An antibody Fv against the ATP synthase epsilon chain

A glutamate on an exposed strand stood out at this site, with loops from both antibody chains gathered around its side chain and backbone. It belonged to the target, the ATP synthase epsilon chain from Hippea.

Target sequence: MPLNCSIVTPSKSIFEGKIEYISAPGQVGEFGVLPGHESFVTVLDVGIIDVHIADNDKKRYLIVGGYFEITEDNIVVIADDVLSKEEINIEEAKEKLQEYKNELSSLKQGDANYELIRRKVKTYEKMLELTS

Starting Fv: VH: EVQLQQSGPELVQPGASVKISCKTSGYDFKYQIMHWVKQSHGKSLEWIGGILQAYDYTSYKQSFKDKATLTVDKSSSTAYMELNSLTSEDSAVYYCATTGFDYWGQGTLVTVSA VL: DILLTQSPAILSVSPGERVSFSCRASQSVENDLHWFQQRINGSPRLLIEYASRLASGIPSRFSGSGSGTDFTLTINSVESEDIADYYCQQRNSDPYTFGSGTKLEIK

Predicted starting complex, target first:
Amino acid sequence: MPLNCSIVTPSKSIFEGKIEYISAPGQVGEFGVLPGHESFVTVLDVGIIDVHIADNDKKRYLIVGGYFEITEDNIVVIADDVLSKEEINIEEAKEKLQEYKNELSSLKQGDANYELIRRKVKTYEKMLELTS
Amino acid sequence: EVQLQQSGPELVQPGASVKISCKTSGYDFKYQIMHWVKQSHGKSLEWIGGILQAYDYTSYKQSFKDKATLTVDKSSSTAYMELNSLTSEDSAVYYCATTGFDYWGQGTLVTVSA
Amino acid sequence: DILLTQSPAILSVSPGERVSFSCRASQSVENDLHWFQQRINGSPRLLIEYASRLASGIPSRFSGSGSGTDFTLTINSVESEDIADYYCQQRNSDPYTFGSGTKLEIK
Repeated sequence: MPLNCSIVTPSKSIFEGKIEYISAPGQVGEFGVLPGHESFVTVLDVGIIDVHIADNDKKRYLIVGGYFEITEDNIVVIADDVLSKEEINIEEAKEKLQEYKNELSSLKQGDANYELIRRKVKTYEKMLELTS
Repeated sequence: EVQLQQSGPELVQPGASVKISCKTSGYDFKYQIMHWVKQSHGKSLEWIGGILQAYDYTSYKQSFKDKATLTVDKSSSTAYMELNSLTSEDSAVYYCATTGFDYWGQGTLVTVSA
Repeated sequence: DILLTQSPAILSVSPGERVSFSCRASQSVENDLHWFQQRINGSPRLLIEYASRLASGIPSRFSGSGSGTDFTLTINSVESEDIADYYCQQRNSDPYTFGSGTKLEIK
């Protein structure tokens, strides 16, 4: 049986349908799910979700935090925000990445803004990865 | 076997409200989106909105935001759509459908008397 | 809103013939285009999801193709039970929209 997948934000549904495979950004690394997978819930990091609808047909999304739940081949991804490749201005993303990298280099772990800026760097790195 | 059973036909007066139910069986209601779709006589299908049942997340087509309210009763596995301030333009068949639109209810006819 | 234009409005064919339904989107919907069948007095029935994936329980005589703005549903050999209205749907952009429909008639 295929997996049943919903990817949502509080305001809209991003994806819904039957799929063969999904990979998602876990806190300690990417993980993948096939039909028959055991039930679990986990928090997602900033990163790319790959959704494989069929052999040659897939969708890719950047998620900015959220969580992933699977029960009996039903997957729900709850994301704070989701971007597609088409929503990304590559030149603007490159500029922002450099700005945040520069800002991060002036901070130390433990500074008030360190984790916020580190997360922004990762977000723009993943934006550029999604567009490549 | 998945089944979506909708409430029966409604004949109502202009200005009234109606609440349509959609009861599911054979499916894990918690992780499903319930969509609602309008079909006026002789016209195509029009998406109204959807509700992710476990998390109370709703999405509406803008033209229906002030017309329709989507809710769920998790204990009975029943989704509801309430239509308010009815006019003759609201006369239609209304369908519920699951995630991916792969299962549909039988439809509920709403007729608003002139 | 994305407009889905289906043509022709009516197809009239003989049993056993191959028939194709056209759906054109006003802007790209990528592969997020789906097809439904609705028999008289019936509910819509999912046939094809994501342009080309055959839905569960749908006969193999149905197939779908296309991406971007131009999409086709094909019935390889029409049977009498295929008399119905056929609709395309896009879910690439909010709000979700359906096409105007094509009626299939059997001579």

All structures and binding outcomes here were computed, and none was tested by experiment. Numbering is sequential along each chain. Binder residues are marked VH or VL, and unmarked residues, such as that glutamate, E16, are the target's. Each step was compared with the current lead, initially the starting Fv.

Step 1 was VL Y50D + VL R53N, in CDR-L2. The tyrosine had rested against F15 and I53 and hydrogen-bonded to the E16 backbone, while the arginine had lain along K18 and bonded to the I53 backbone. Predicted binding was much weaker, and no reliable pose emerged. Short polar side chains probably could not cover this hydrophobic patch or reach those backbone groups.

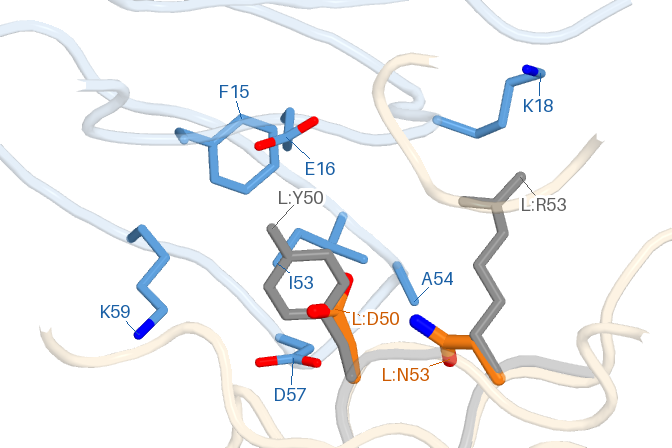
VL Y50D + VL R53N overlaid on the earlier pose near F15, E16 and I53, with old side chains gray, new ones orange and target residues blue. Only one of the repeated predictions is pictured each time, with dashes for its possible hydrogen bonds; the description keeps to bonds found in a majority of the models.

Step 2 combined VH Y31R + VH Y57W + VL E30D. VH Y31 had hydrogen-bonded to E69 and touched V76, VH Y57 had contacted T9, P10 and I78, and VL E30 had paired with K59 while sitting near the acidic E86. The modelled interface improved, and this became the current lead. The arginine formed a salt bridge with E69. The tryptophan spread over V8, P10, K12 and S13 and bonded to the T9 backbone, and the shorter aspartate held K59 without crowding E86. Any of these could have helped.

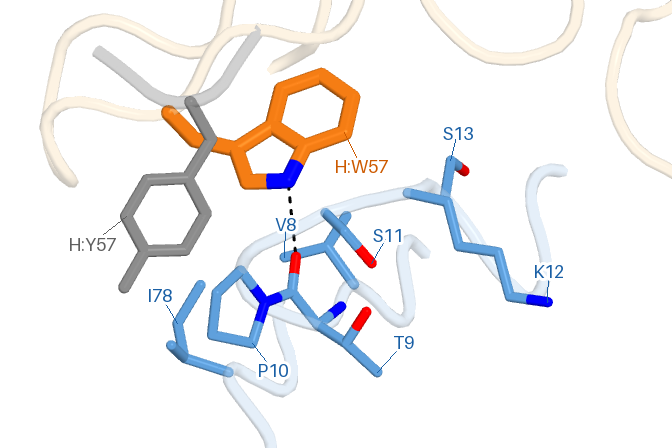
VH Y57W beside V8, T9, P10, K12 and S13.

Step 3 tried VH W57Y + VH S59G in CDR-H2, where the tryptophan covered the P10 loop and the serine bonded to the S11 backbone. Predicted binding was essentially unchanged, so the lead stayed. Tyrosine lay against V8, S11, K12 and S13, and glycine only grazed S11. Either aromatic ring seemed to serve, and the lost hydrogen bonds were apparently dispensable or offset by new contacts elsewhere.

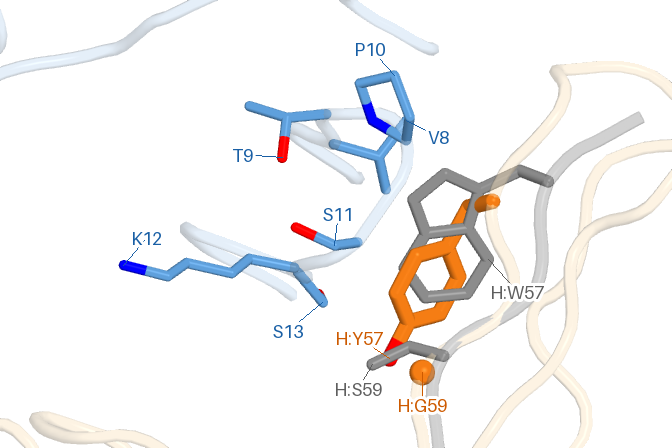
VH W57Y + VH S59G along V8, S11, K12 and S13.

Step 4 introduced VH G100R + VH D102N in CDR-H3. The glycine backbone had hydrogen-bonded to E16, and the aspartate had formed a salt bridge with K18. The pair was predicted to impair binding severely, leaving no dependable pose. Arginine may have been too bulky for the glycine's place, and neutral asparagine could not balance the charge of K18.

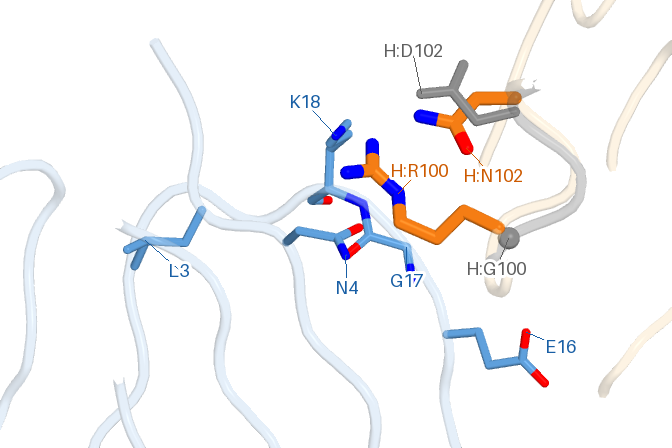
VH G100R + VH D102N overlaid on the earlier pose near E16, G17 and K18.

Step 5 was VL Y50D + VL S52F + VL R53M. The tyrosine had contacted F15, E16 and I53, the serine had bonded to D57, and the arginine had touched K18 and I53. The modelled interface deteriorated sharply. The pose shifted, all the new side chains met D57, and the salt bridge to K59 disappeared. Trading aromatic packing for an aspartate beside another acid was a likely cost, consistent with step 1.

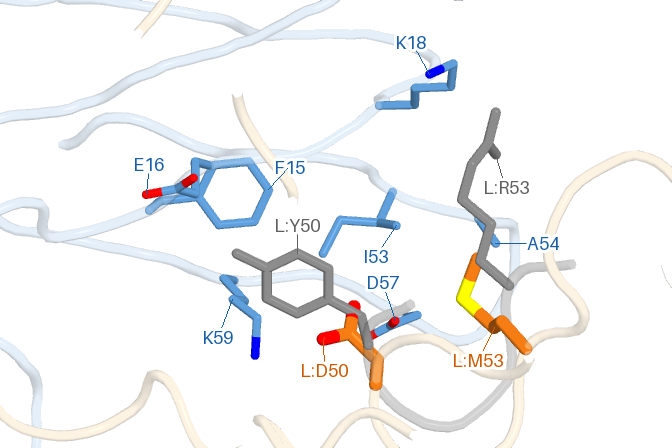
VL R53M and VL Y50D near F15, I53 and D57.

In step 6, VH I33L + VH G100A altered an isoleucine that leaned on E16 and the glycine that bonded to it. Predicted binding was weaker. Leucine still touched E16, but alanine merely brushed G17 and K18, and both its backbone bond and the VH H35 bond to E16 were gone. Even small changes of shape seemed able to unsettle this cluster.

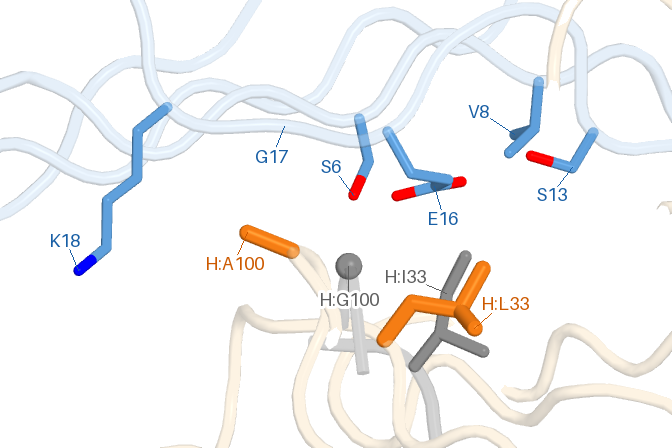
VH I33L + VH G100A around E16, G17 and K18.

Step 7 made VH Q32N + VH T99I. The glutamine had hydrogen-bonded to N74, and the threonine had rested on E16. Predicted binding was stronger, and both were carried into the current lead. Asparagine kept the N74 bond, while isoleucine made only glancing contact with N4, E16 and K18. VH D28 settled against N74 and VH R31 against T71 and N74, so CDR-H1 may have seated better.

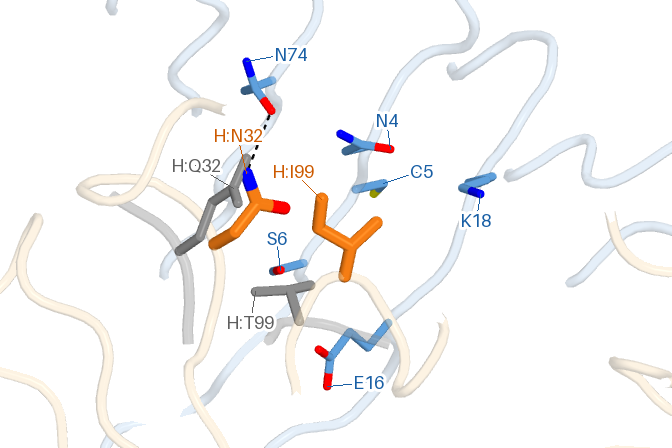
VH T99I + VH Q32N near N4, E16, K18 and N74.

Step 8, VH D28I + VL Y96R, replaced an aspartate bonded to N74 and a CDR-L3 tyrosine bonded to S13. This was predicted to impair binding. Isoleucine found no lasting contact. Arginine kept the S13 bond and added a salt bridge to E16, but VL R91 lost its hold on the E16 backbone, perhaps because the neighbouring arginines competed.

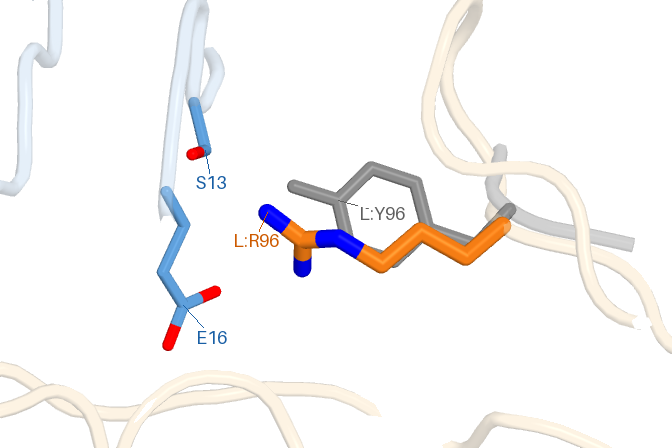
VL Y96R beside S13 and E16.

Step 9 tested VH I33V + VH G100F, again where the isoleucine and glycine met E16. Predicted binding became far weaker, with no trustworthy pose. As in step 4, a large side chain in place of the glycine plausibly blocked close approach, though the valine may have contributed.

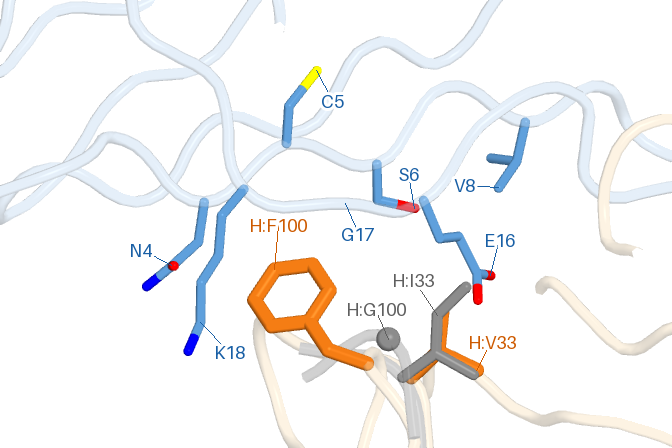
VH G100F + VH I33V overlaid on the earlier pose near S6, E16 and G17.

Step 10 brought VL S93D + VL D94E into CDR-L3. The serine had no regular partner, and the aspartate lay against K12. The modelled interface improved, making this the current lead. VL D93 remained clear of the target, while VL E94 kept the K12 contact and gained a hydrogen bond to the S13 backbone. Longer reach may have helped, as may extra negative charge near the lysine.

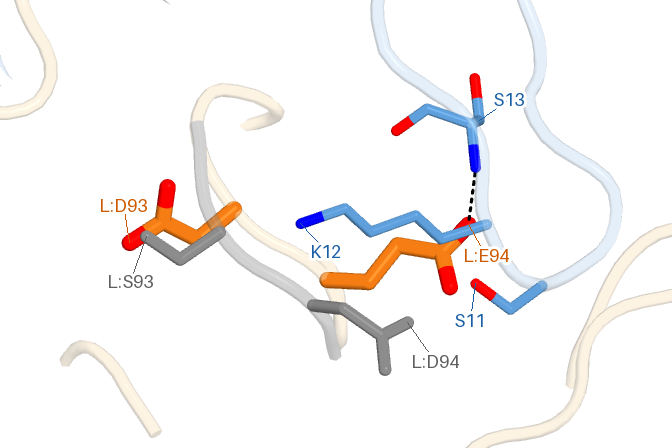
VL D94E + VL S93D near S11, K12 and S13.

Step 11 joined VH D28N + VL A55E + VL Y96R. The aspartate had touched N74, the alanine had made no consistent contact, and the tyrosine had bonded to S13. The set was predicted to impair binding greatly. Asparagine stayed on N74, and salt bridges formed from VL E55 to K18 and VL R96 to E16. However, VH R31 left N74 and V76, and VH I33 left E16, suggesting that the charge pairs came at the expense of fit.

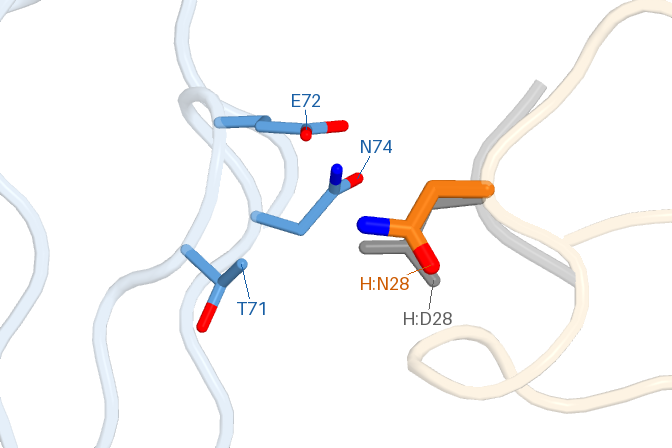
VH D28N near T71, E72 and N74.

Step 12 paired VH G100A + VL A55E, changing the glycine bonded to E16 and the alanine that stood off the target. The modelled interface deteriorated. This time VH A100 kept the backbone bond, and VL E55 again paired with K18, but CDR-H1 lost packing on N74 and V76. A slight repositioning of the Fv may have outweighed the salt bridge.

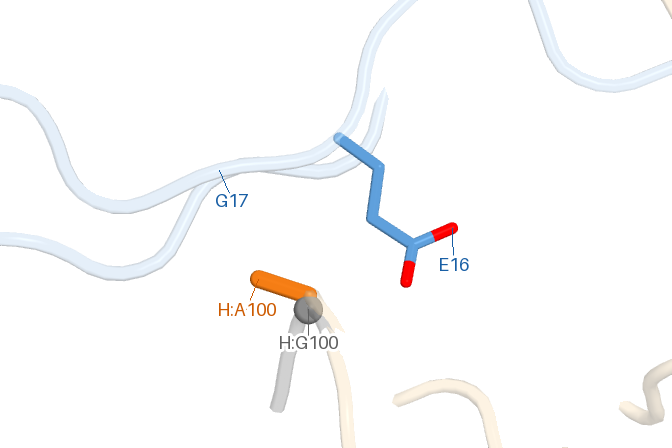
VH G100A beside E16 and G17.

Step 13 was VH Y55N + VL R53Y + VL Y96K. VH Y55 had bonded to E69 and covered V76 and I78, VL R53 had bonded to the backbones of K18 and I53, and VL Y96 to S13. Predicted binding was substantially weaker. The asparagine scarcely reached I78, the lysine only skimmed S13 and E16, and the new tyrosine turned to A54 and D57. Hydrophobic cover and backbone bonds were lost together, and either loss could have mattered.

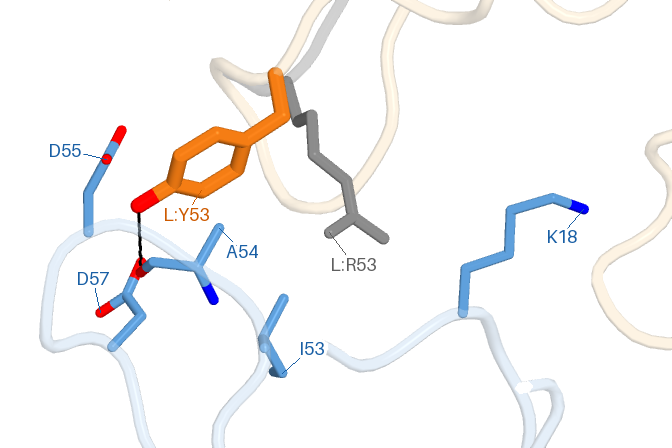
VL R53Y among K18, I53, A54 and D57.

Step 14 made VH R31Y + VH I99S. The arginine had paired with E69 and stretched across T71, N74 and V76, while the isoleucine lightly touched N4, E16 and K18. Predicted binding weakened. Tyrosine covered the same residues but offered E69 only a hydrogen bond, serine made little contact, and VH I33 slipped off E16. The result fitted a preference for positive charge near E69, although the serine could equally have been responsible.

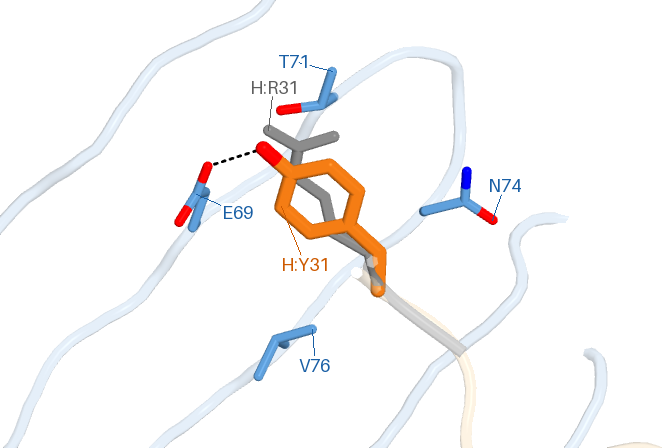
VH R31Y against E69, T71, N74 and V76.

Step 15 applied VH D28N + VL A55E to the aspartate on N74 and the unengaged alanine. The pair was predicted to impair binding. The asparagine still touched N74 and the K18 salt bridge formed, while VH R31 lost N74, which explained little. Step 11 differed only by VL Y96R and fared worse still, implicating that arginine in the larger drop.

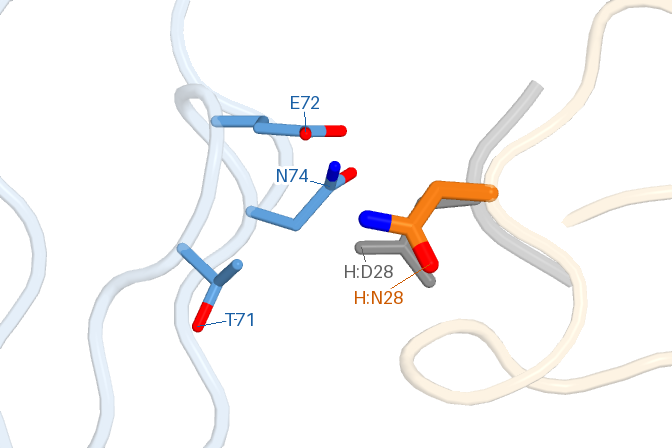
VH D28N beside N74, with T71 and E72 nearby.

Step 16, VH D28N + VL R91Q, changed the same aspartate and the arginine bonded to the E16 backbone. The modelled interface deteriorated. Asparagine kept N74, but glutamine hardly reached E16, and VH I33 lost its packing there. New contacts with E16 from VH I99 and VL Y96 evidently did not compensate.

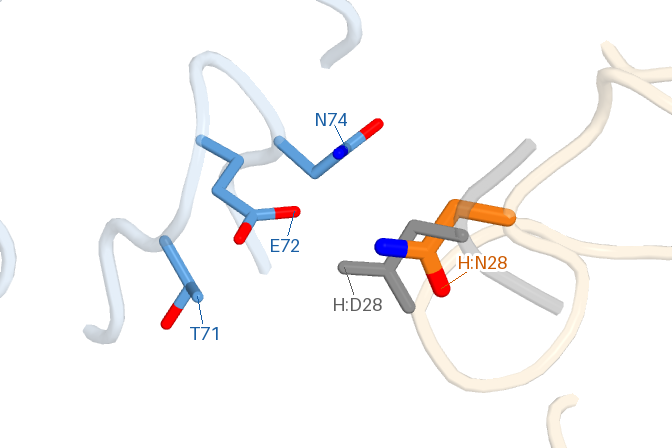
VH D28N with T71, E72 and N74.

The best design was the lead from step 10, carrying VH Y31R + VH Q32N + VH Y57W + VH T99I + VL E30D + VL S93D + VL D94E. Its interface was modelled with confidence, and its predicted binding was much stronger than that of the starting Fv.

Final Fv: VH: EVQLQQSGPELVQPGASVKISCKTSGYDFKRNIMHWVKQSHGKSLEWIGGILQAYDWTSYKQSFKDKATLTVDKSSSTAYMELNSLTSEDSAVYYCATIGFDYWGQGTLVTVSA VL: DILLTQSPAILSVSPGERVSFSCRASQSVDNDLHWFQQRINGSPRLLIEYASRLASGIPSRFSGSGSGTDFTLTINSVESEDIADYYCQQRNDEPYTFGSGTKLEIK

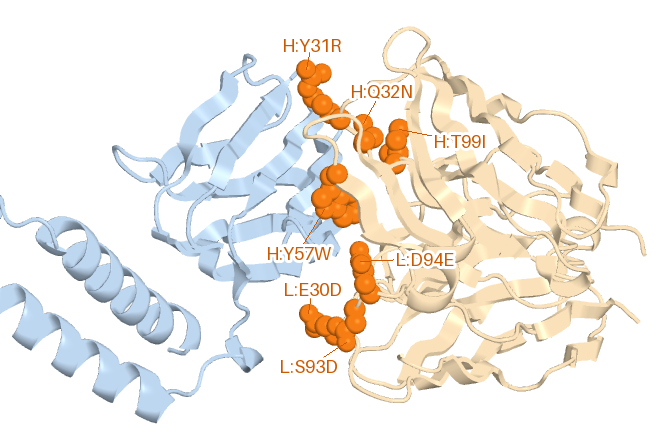
The final complex, with the target pale blue, the binder pale orange and side chains that differ from the start as orange spheres.

The predictions favored a snug enclosure of E16, with glycine at VH 100, isoleucine at VH 33, histidine at VH 35 and arginine at VL 91. They favored aromatic cover from VL Y50 over F15 and I53, VH Y55 over V76 and I78, and tryptophan or tyrosine at VH 57 along the P10 loop. Around these, VH R31 matched E69, VH D102 matched K18 and VL D30 matched K59, while VH D28 and VH N32 met N74. VL R53 and VL E94 supplied long polar side chains that reached target backbone, and VL Y96 bonded to S13.

Because substitutions came in groups, most individual preferences remained inferences. The predictions argued against any side chain at VH 100, an acid at VL 50, a basic residue at VL 96, and shortening the residues that reached backbone or covered hydrophobic patches. Added salt bridges to E16 or K18 never brought a predicted gain, and the modelled target appeared to reward them less than an undisturbed fit.